Interviewer: The target is a phage tail assembly protein from Bacillus, or possibly one domain of it. Its site is a largely hydrophobic surface of helices and loops, edged with charged residues. How does a 65-residue minibinder cover those oily side chains while leaving the charges access to water or a partner? Here are the sequences.

Target: MRIELTKDGENKVFTAPFIPSRAFRKMLGLKKELTNFDNLTPEQLDEVMGIIVNDIFQDKFTLDDLYDGLPADQLIPTIYKIIESVSGGPGAAGNEVKA

Starting design: SSEEDVEEARELEREAKRIARRALSIYERYKRNGEFTPESNMEVLRILAAALLLKLLAIAIAANS

Folding the sequences together gives this model.
Amino acid sequence: MRIELTKDGENKVFTAPFIPSRAFRKMLGLKKELTNFDNLTPEQLDEVMGIIVNDIFQDKFTLDDLYDGLPADQLIPTIYKIIESVSGGPGAAGNEVKA
Amino acid sequence: SSEEDVEEARELEREAKRIARRALSIYERYKRNGEFTPESNMEVLRILAAALLLKLLAIAIAANS
Repeated sequence: MRIELTKDGENKVFTAPFIPSRAFRKMLGLKKELTNFDNLTPEQLDEVMGIIVNDIFQDKFTLDDLYDGLPADQLIPTIYKIIESVSGGPGAAGNEVKA
Repeated sequence: SSEEDVEEARELEREAKRIARRALSIYERYKRNGEFTPESNMEVLRILAAALLLKLLAIAIAANS
């Protein structure tokens, strides 16, 4: 998983090679609490973003770095790109390519 | 890895893509209509974060199967 953001006046790229078991357990717990996947509460948003920053990216950047390191019109496209560009595993992405 | 885990992961990924596309559509509408505000961005982000959660779960389930 890969994120680009501006930090310390520079465009930086951060990567996470896999999802740790701790992050997986937290995400399962959070999913069990959800009654509707269309809109998280503010507290649930903070939990998702915390799992990403603290557990998946190992605190290489902070949540403030993410919210402050992107122009207001780039936050949503950046997160969308993560969802579309995250390879589940090399084989899954390579096996699914069709024109 | 079981067929049930693979199917669960695929179902989560399909749902994640559906929600993410809806969030992007809402975001693009707000941009077009000049309704691009911190509040409208946070509204879209809350929807998009649900999609991200499901996508990451799908990846993790597939990796463990």

Designer: The binder lays its second helix along that surface, with its first helix touching the margins. All the structures and outcomes we discuss are computed predictions, with none measured in the laboratory. Each trial is compared with the best so far, the working design.

Interviewer: What does L54Y do in the first trial?

Designer: It is predicted to be neutral, so the start remains the working design. The leucine rests against the target's K31 and F37. Tyrosine keeps both, reaches the target's L34 and hydrogen-bonds to the F37 backbone, but the extra contact brings no clear gain.

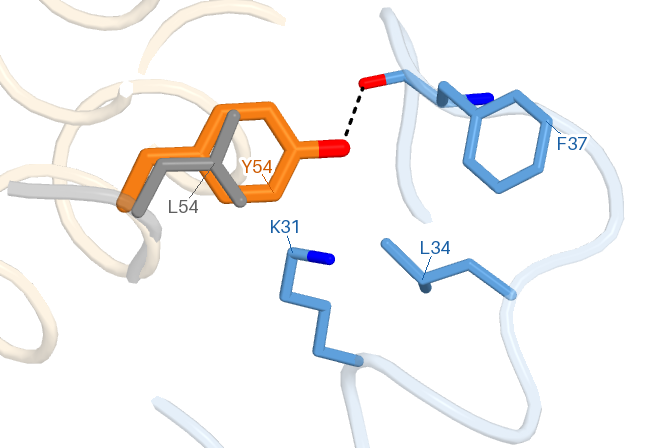
L54Y beside the target's K31, L34 and F37, with the old side chain gray, the new one orange and target residues blue. The close-ups each come from a single predicted structure, whose polar contacts are dashed; the description keeps to bonds found in a majority of the models.

Interviewer: And V44P/A49L/L54Y?

Designer: That is expected to hurt badly. Proline still touches the target's I76, and tyrosine keeps only F37. Leucine 49 presses into the target's L45, V48 and M49, where alanine made little contact, while packing elsewhere loosens. Since L54Y alone is neutral, I suspect proline disturbing the helix, crowding at 49, or both.

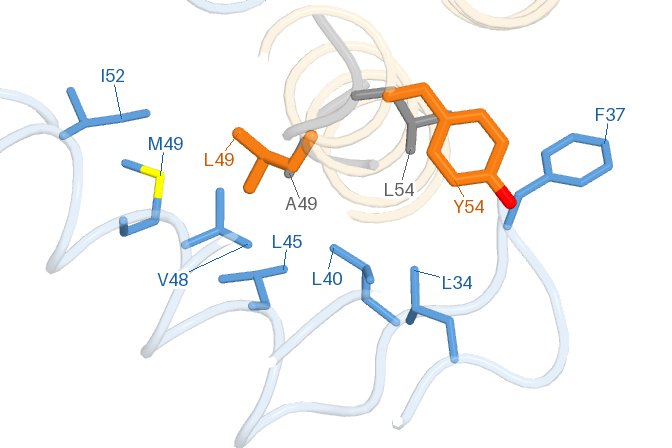
A49L and L54Y with the target's F37, L45, V48 and M49.

Interviewer: How about R18E/R46H/I59L?

Designer: This is a poorer predicted binder. The binder's R46 hydrogen-bonds to the target's N39 and the backbone of L40; the shorter histidine loses those bonds and touches only L45. Leucine 59 keeps the target's V86 but loses I19, and position 18 has no steady contact either way. The lost hydrogen bonds are a plausible cause, though not an isolated one.

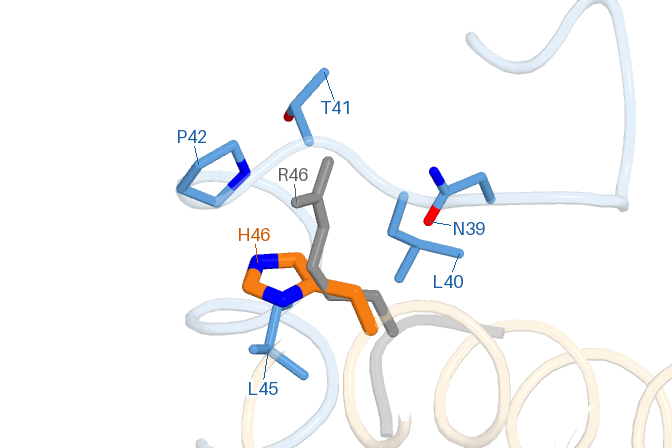
R46H near the target's N39, L40 and L45.

Interviewer: What happens with I47L/L54F?

Designer: The pair is predicted to bind more weakly. Leucine 47 settles against the target's D38, which isoleucine only grazed, and phenylalanine 54 trades the target's K31 for L34 while keeping F37. Covering an aspartate with hydrocarbon may be costly, but either replacement could be responsible.

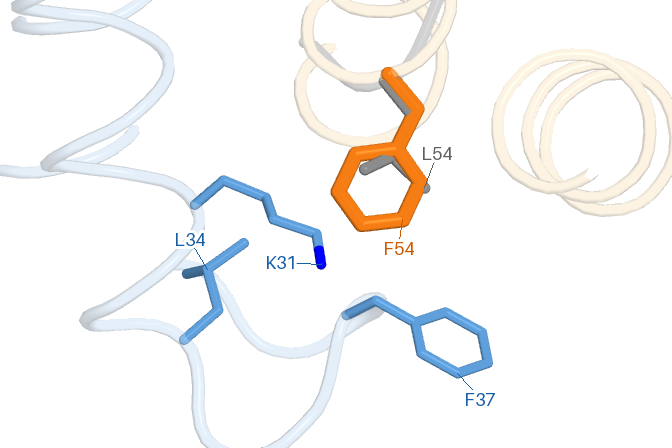
L54F with the target's K31, L34 and F37.

Interviewer: And L48H/L56F?

Designer: Those are predicted to be strongly deleterious. The binder's L48 sits among the target's I76, I79, Y80 and I83, and the more polar histidine loses Y80 and I83. Phenylalanine 56 touches more of the target than leucine does, adding F24, I56 and V86 while losing I52. Its bulk may displace neighbors, since the binder's L57 comes away from F24.

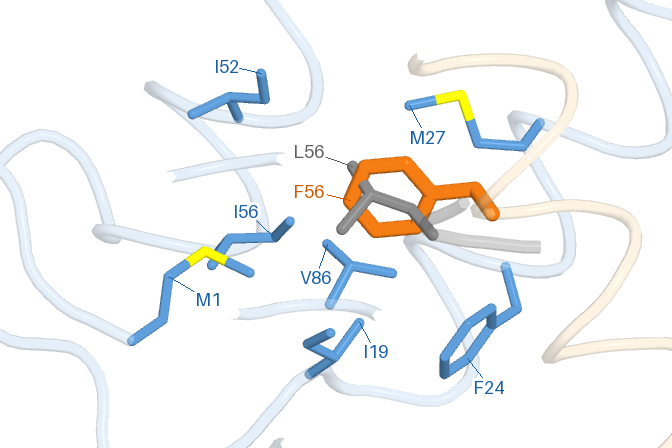
L56F among the target's I19, F24, M27, I56 and V86.

Interviewer: What about A20S, in the first helix?

Designer: It is expected to make no real difference. Alanine touches the target's Y80 and I83, and serine retains only Y80. A small polar group seems tolerable here. The start is still the working design.

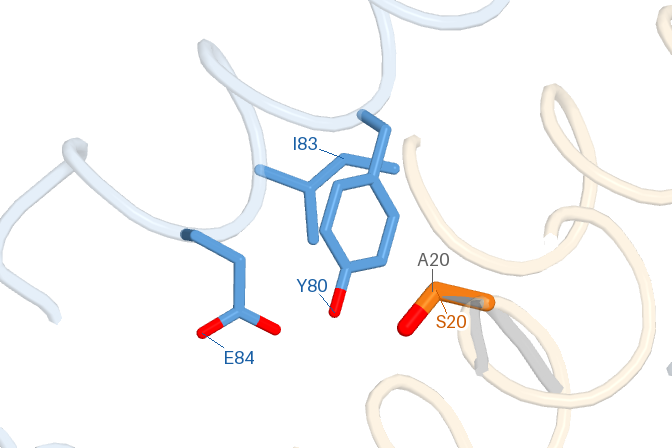
A20S beside the target's Y80, I83 and E84.

Interviewer: How does L53F/L56R/N64D fare?

Designer: It is a much poorer predicted binder. Phenylalanine 53 keeps the target's M27, L30 and V48 and adds K31 and L34. Arginine 56 loses the target's M1 and I52 and brings a charge among I19, M27 and V86, which is probably expensive without a partner. Position 64 goes from grazing the target's F24 to no steady contact.

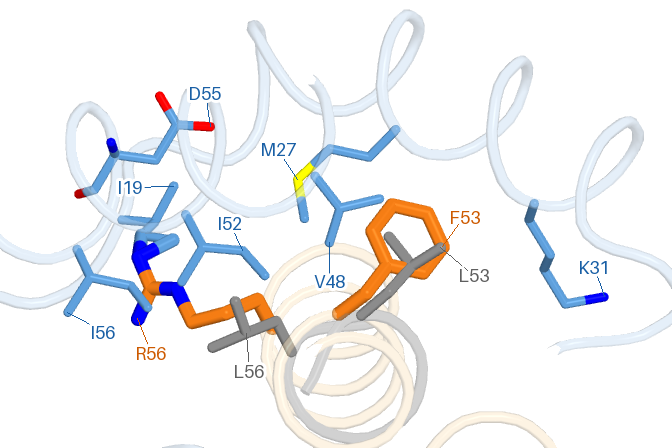
L53F and L56R with the target's I19, M27, K31 and V48.

Interviewer: And L52A/L54K?

Designer: The predicted effect is neutral, and neither is carried forward. Alanine 52 loses the target's I52 but keeps I83, while lysine 54 keeps only F37. Elsewhere, the binder's E8 gains a salt bridge with the target's K31, and its L56 reaches the target's I56. Those gains may offset the lost packing.

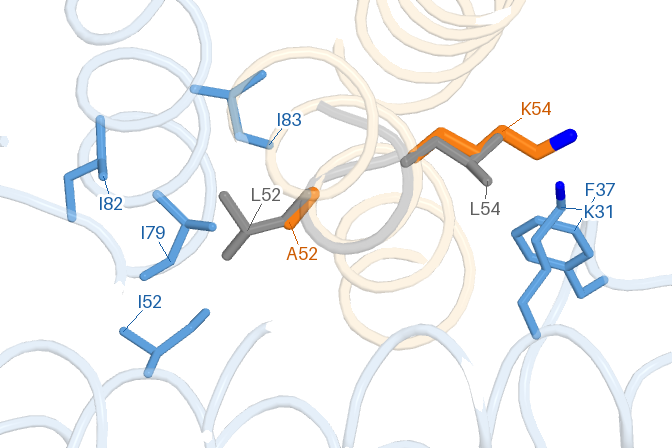
L52A and L54K with the target's K31, F37, I52 and I83.

Interviewer: What comes of A51D/L57Q?

Designer: This variant is predicted to bind more tightly and becomes the working design. Aspartate 51, like alanine, hardly meets the target's I83. Glutamine 57 keeps the target's M27 and K31 but gives up F24 and L28. The pose shifts, bringing the binder's L45, A49 and L52 against the target's I79, V48 and I51, respectively, while some other contacts go. An amide may suit the neighborhood of a lysine, but I cannot credit either replacement alone.

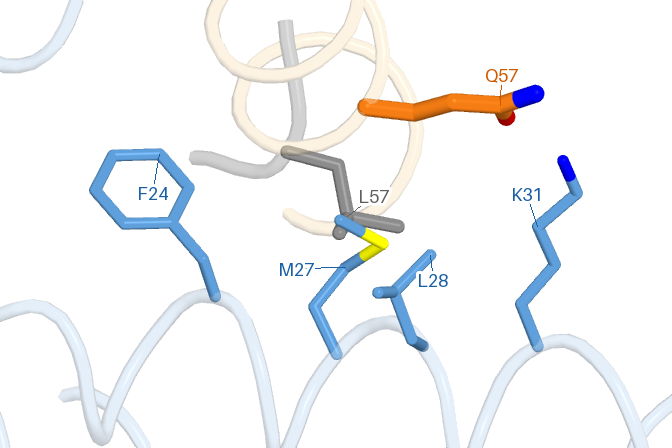
L57Q with the target's F24, M27, L28 and K31.

Interviewer: From there, what does F36Y/R46W/I59K do?

Designer: It is expected to hurt severely, and no reliable pose emerges. In the working design, the binder's loop residue F36 touches the target's D73, R46 bonds to the L40 backbone, and I59 lies against F24 and V86. Losing arginine's bond or placing lysine on a hydrophobic patch could each matter, but the new contacts are unknown.

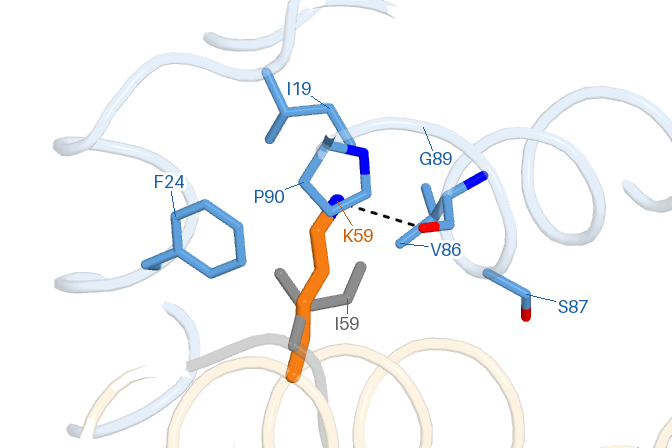
I59K near the target's I19, F24 and V86.

Interviewer: And A50E?

Designer: That is predicted to be beneficial, and it joins the working design. Both alanine and glutamate touch the target's F37, and the binder's M42 gains contact with the target's P42. Glutamate might rest its carbon stem on the ring with its charge in water, but the contacts don't really explain the gain.

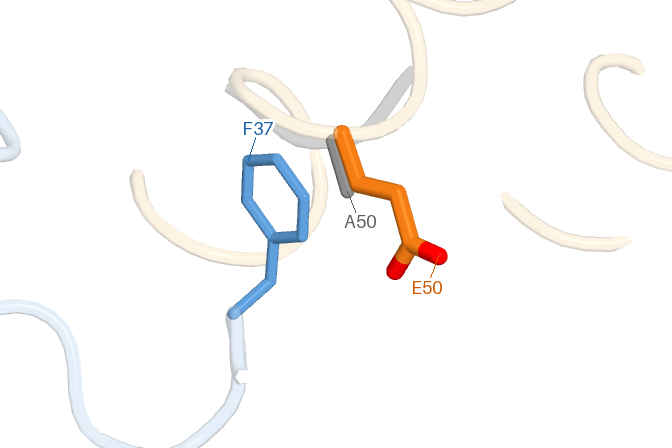
A50E beside the target's F37.

Interviewer: What about L48A/L52F/K55M?

Designer: Together they are expected to hurt. Alanine 48 retains the target's Y80 but abandons I76, I79 and I83. Phenylalanine 52 adds the target's I56 to its existing contacts. Methionine 55 still touches the target's I83 and S87 but cannot make lysine's salt bridge with E84. New contacts from the binder's first helix apparently fail to compensate.

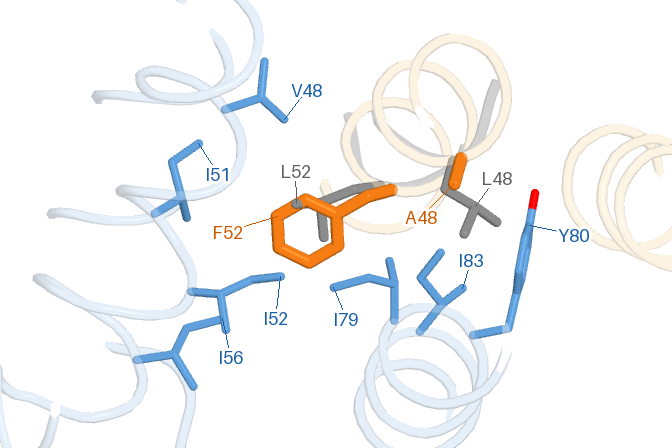
L48A and L52F with the target's I56, I79, Y80 and I83.

Interviewer: And L48E/L56V?

Designer: The pair is predicted to bind far more weakly, with no trustworthy placement on the target. Glutamate would put a charge into the hydrophobic patch that the binder's L48 fills. Valine may be too short to match L56 against the target's I19, F24, M27 and I51.

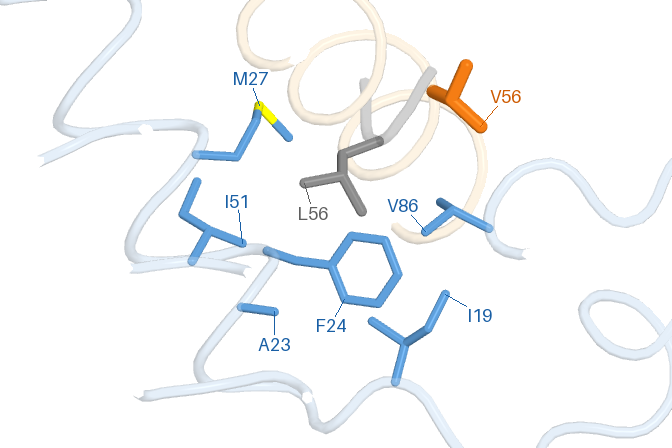
L56V laid onto the earlier design's pose, among the target's I19, F24, M27 and I51.

Interviewer: How does A49K/L56I do?

Designer: It is a far poorer predicted binder, again without a dependable pose. The binder's A49 faces the target's V48, an unlikely home for a long, charged lysine. Isoleucine preserves hydrophobicity at 56, but branches closer to the backbone than leucine and may fit differently. Their effects cannot be separated.

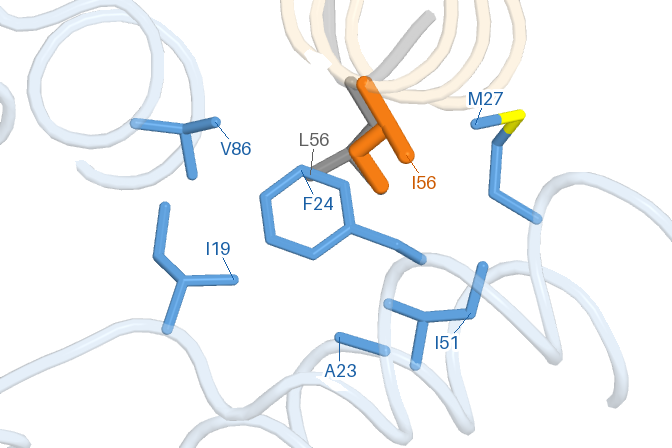
L56I laid onto the earlier design's pose, with the target's I19, F24, M27 and I51.

Interviewer: What happens with L48I/E50S?

Designer: They are predicted to be highly deleterious. Isoleucine 48 touches the same target residues as leucine, and serine 50 keeps the target's F37 and hydrogen-bonds to its backbone. Yet the binder's M42, L52 and L53 each lose packing. Altered branching or removal of the helpful glutamate may matter; the local contacts alone don't account for so large a drop.

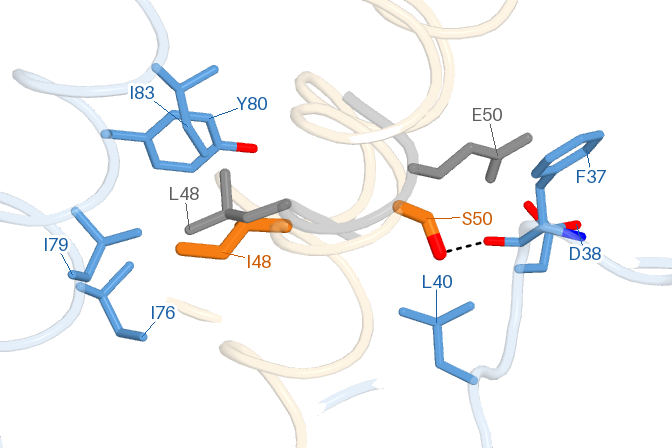
L48I and E50S with the target's F37, I76, I79, Y80 and I83.

Interviewer: And L52N?

Designer: By itself it is expected to hurt greatly, leaving the pose unresolved. The binder's L52 nestles among the target's I51, I52 and I83. Alanine was tolerated here alongside L54K in the starting design, so lost size is probably not the whole story. More likely, asparagine buries an amide without hydrogen-bond partners, and it also favors helices less.

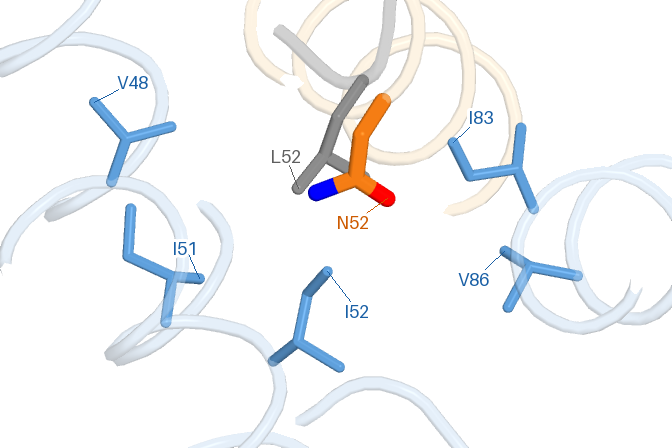
L52N among the target's I51, I52 and I83.

Interviewer: What does Y27N/A49V/L54T do?

Designer: It gives a better predicted binder, and all three enter the working design. Valine 49 extends alanine's contact with the target's V48 to F37 and L45. Asparagine 27 keeps the target's I76 but loses P77 and the bond to the D73 backbone. Threonine 54 just brushes the target's K31, as leucine does in this pose. Valine may fill a space too tight for leucine or lysine, though no trial tests it alone.

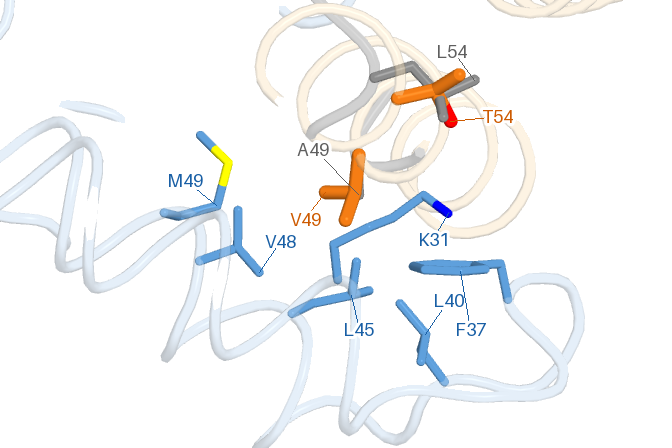
A49V and L54T with the target's K31, F37, L45 and V48.

Interviewer: And L48A/A60H?

Designer: That combination is predicted to bind much more weakly. Histidine 60 touches the target's F24 and L28, as alanine does, while alanine 48 again keeps only Y80. The binder's D51 gains a hydrogen bond to Y80, but its L52 loses the target's I52 and its K55 loses a bond to the I83 backbone. A cavity at 48 seems likely, though histidine may contribute.

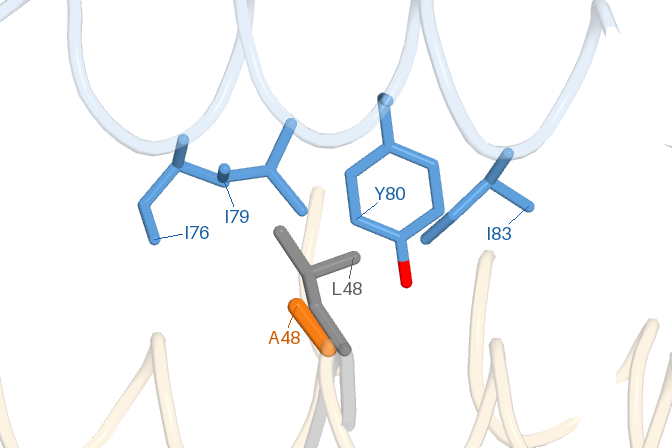
L48A with the target's I76, I79, Y80 and I83.

Interviewer: Which design comes out best overall?

Designer: The one carrying Y27N/A49V/A50E/A51D/L54T/L57Q. It is a far better predicted binder than the start, with a confidently modelled interface.

Final design: SSEEDVEEARELEREAKRIARRALSINERYKRNGEFTPESNMEVLRILVEDLLTKLQAIAIAANS

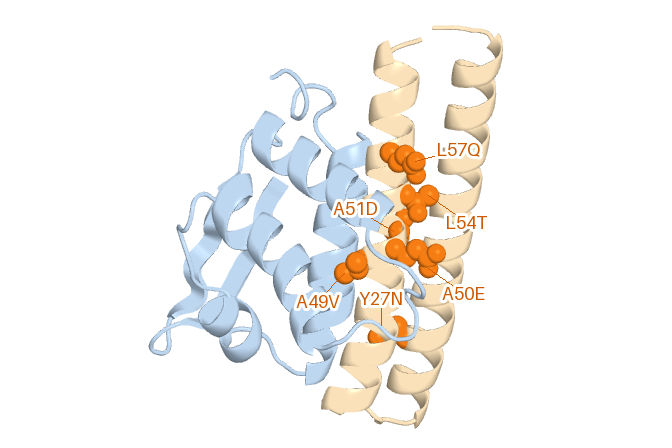
The final complex, with the target pale blue, the binder pale orange and side chains that differ from the start as orange spheres.

Interviewer: So what does this target want from a binder?

Designer: The predictions favor an aliphatic stripe along the binder's second helix. That means leucine at 48 against the target's I76, I79, Y80 and I83, a nonpolar residue at 52 against I52 and I83, and leucine at 56 against F24 and M27. Every variant altering 48 or 56 fares worse, although always with other replacements present. The binder's L45 and L53 extend that stripe, and a compact side chain such as valine suits 49.

Around it, the predictions favor polar side chains on the binder: arginine at 46 bonding to the target's L40 backbone, lysine at 55 to the I83 backbone, and glutamine at 57 to K31. Glutamate at 50 is favored despite lying near the target's negatively charged D38, while position 54 tolerates varied chemistry. They argue against charges or amides within the hydrophobic stripe, and against adding bulk merely to touch more of the target.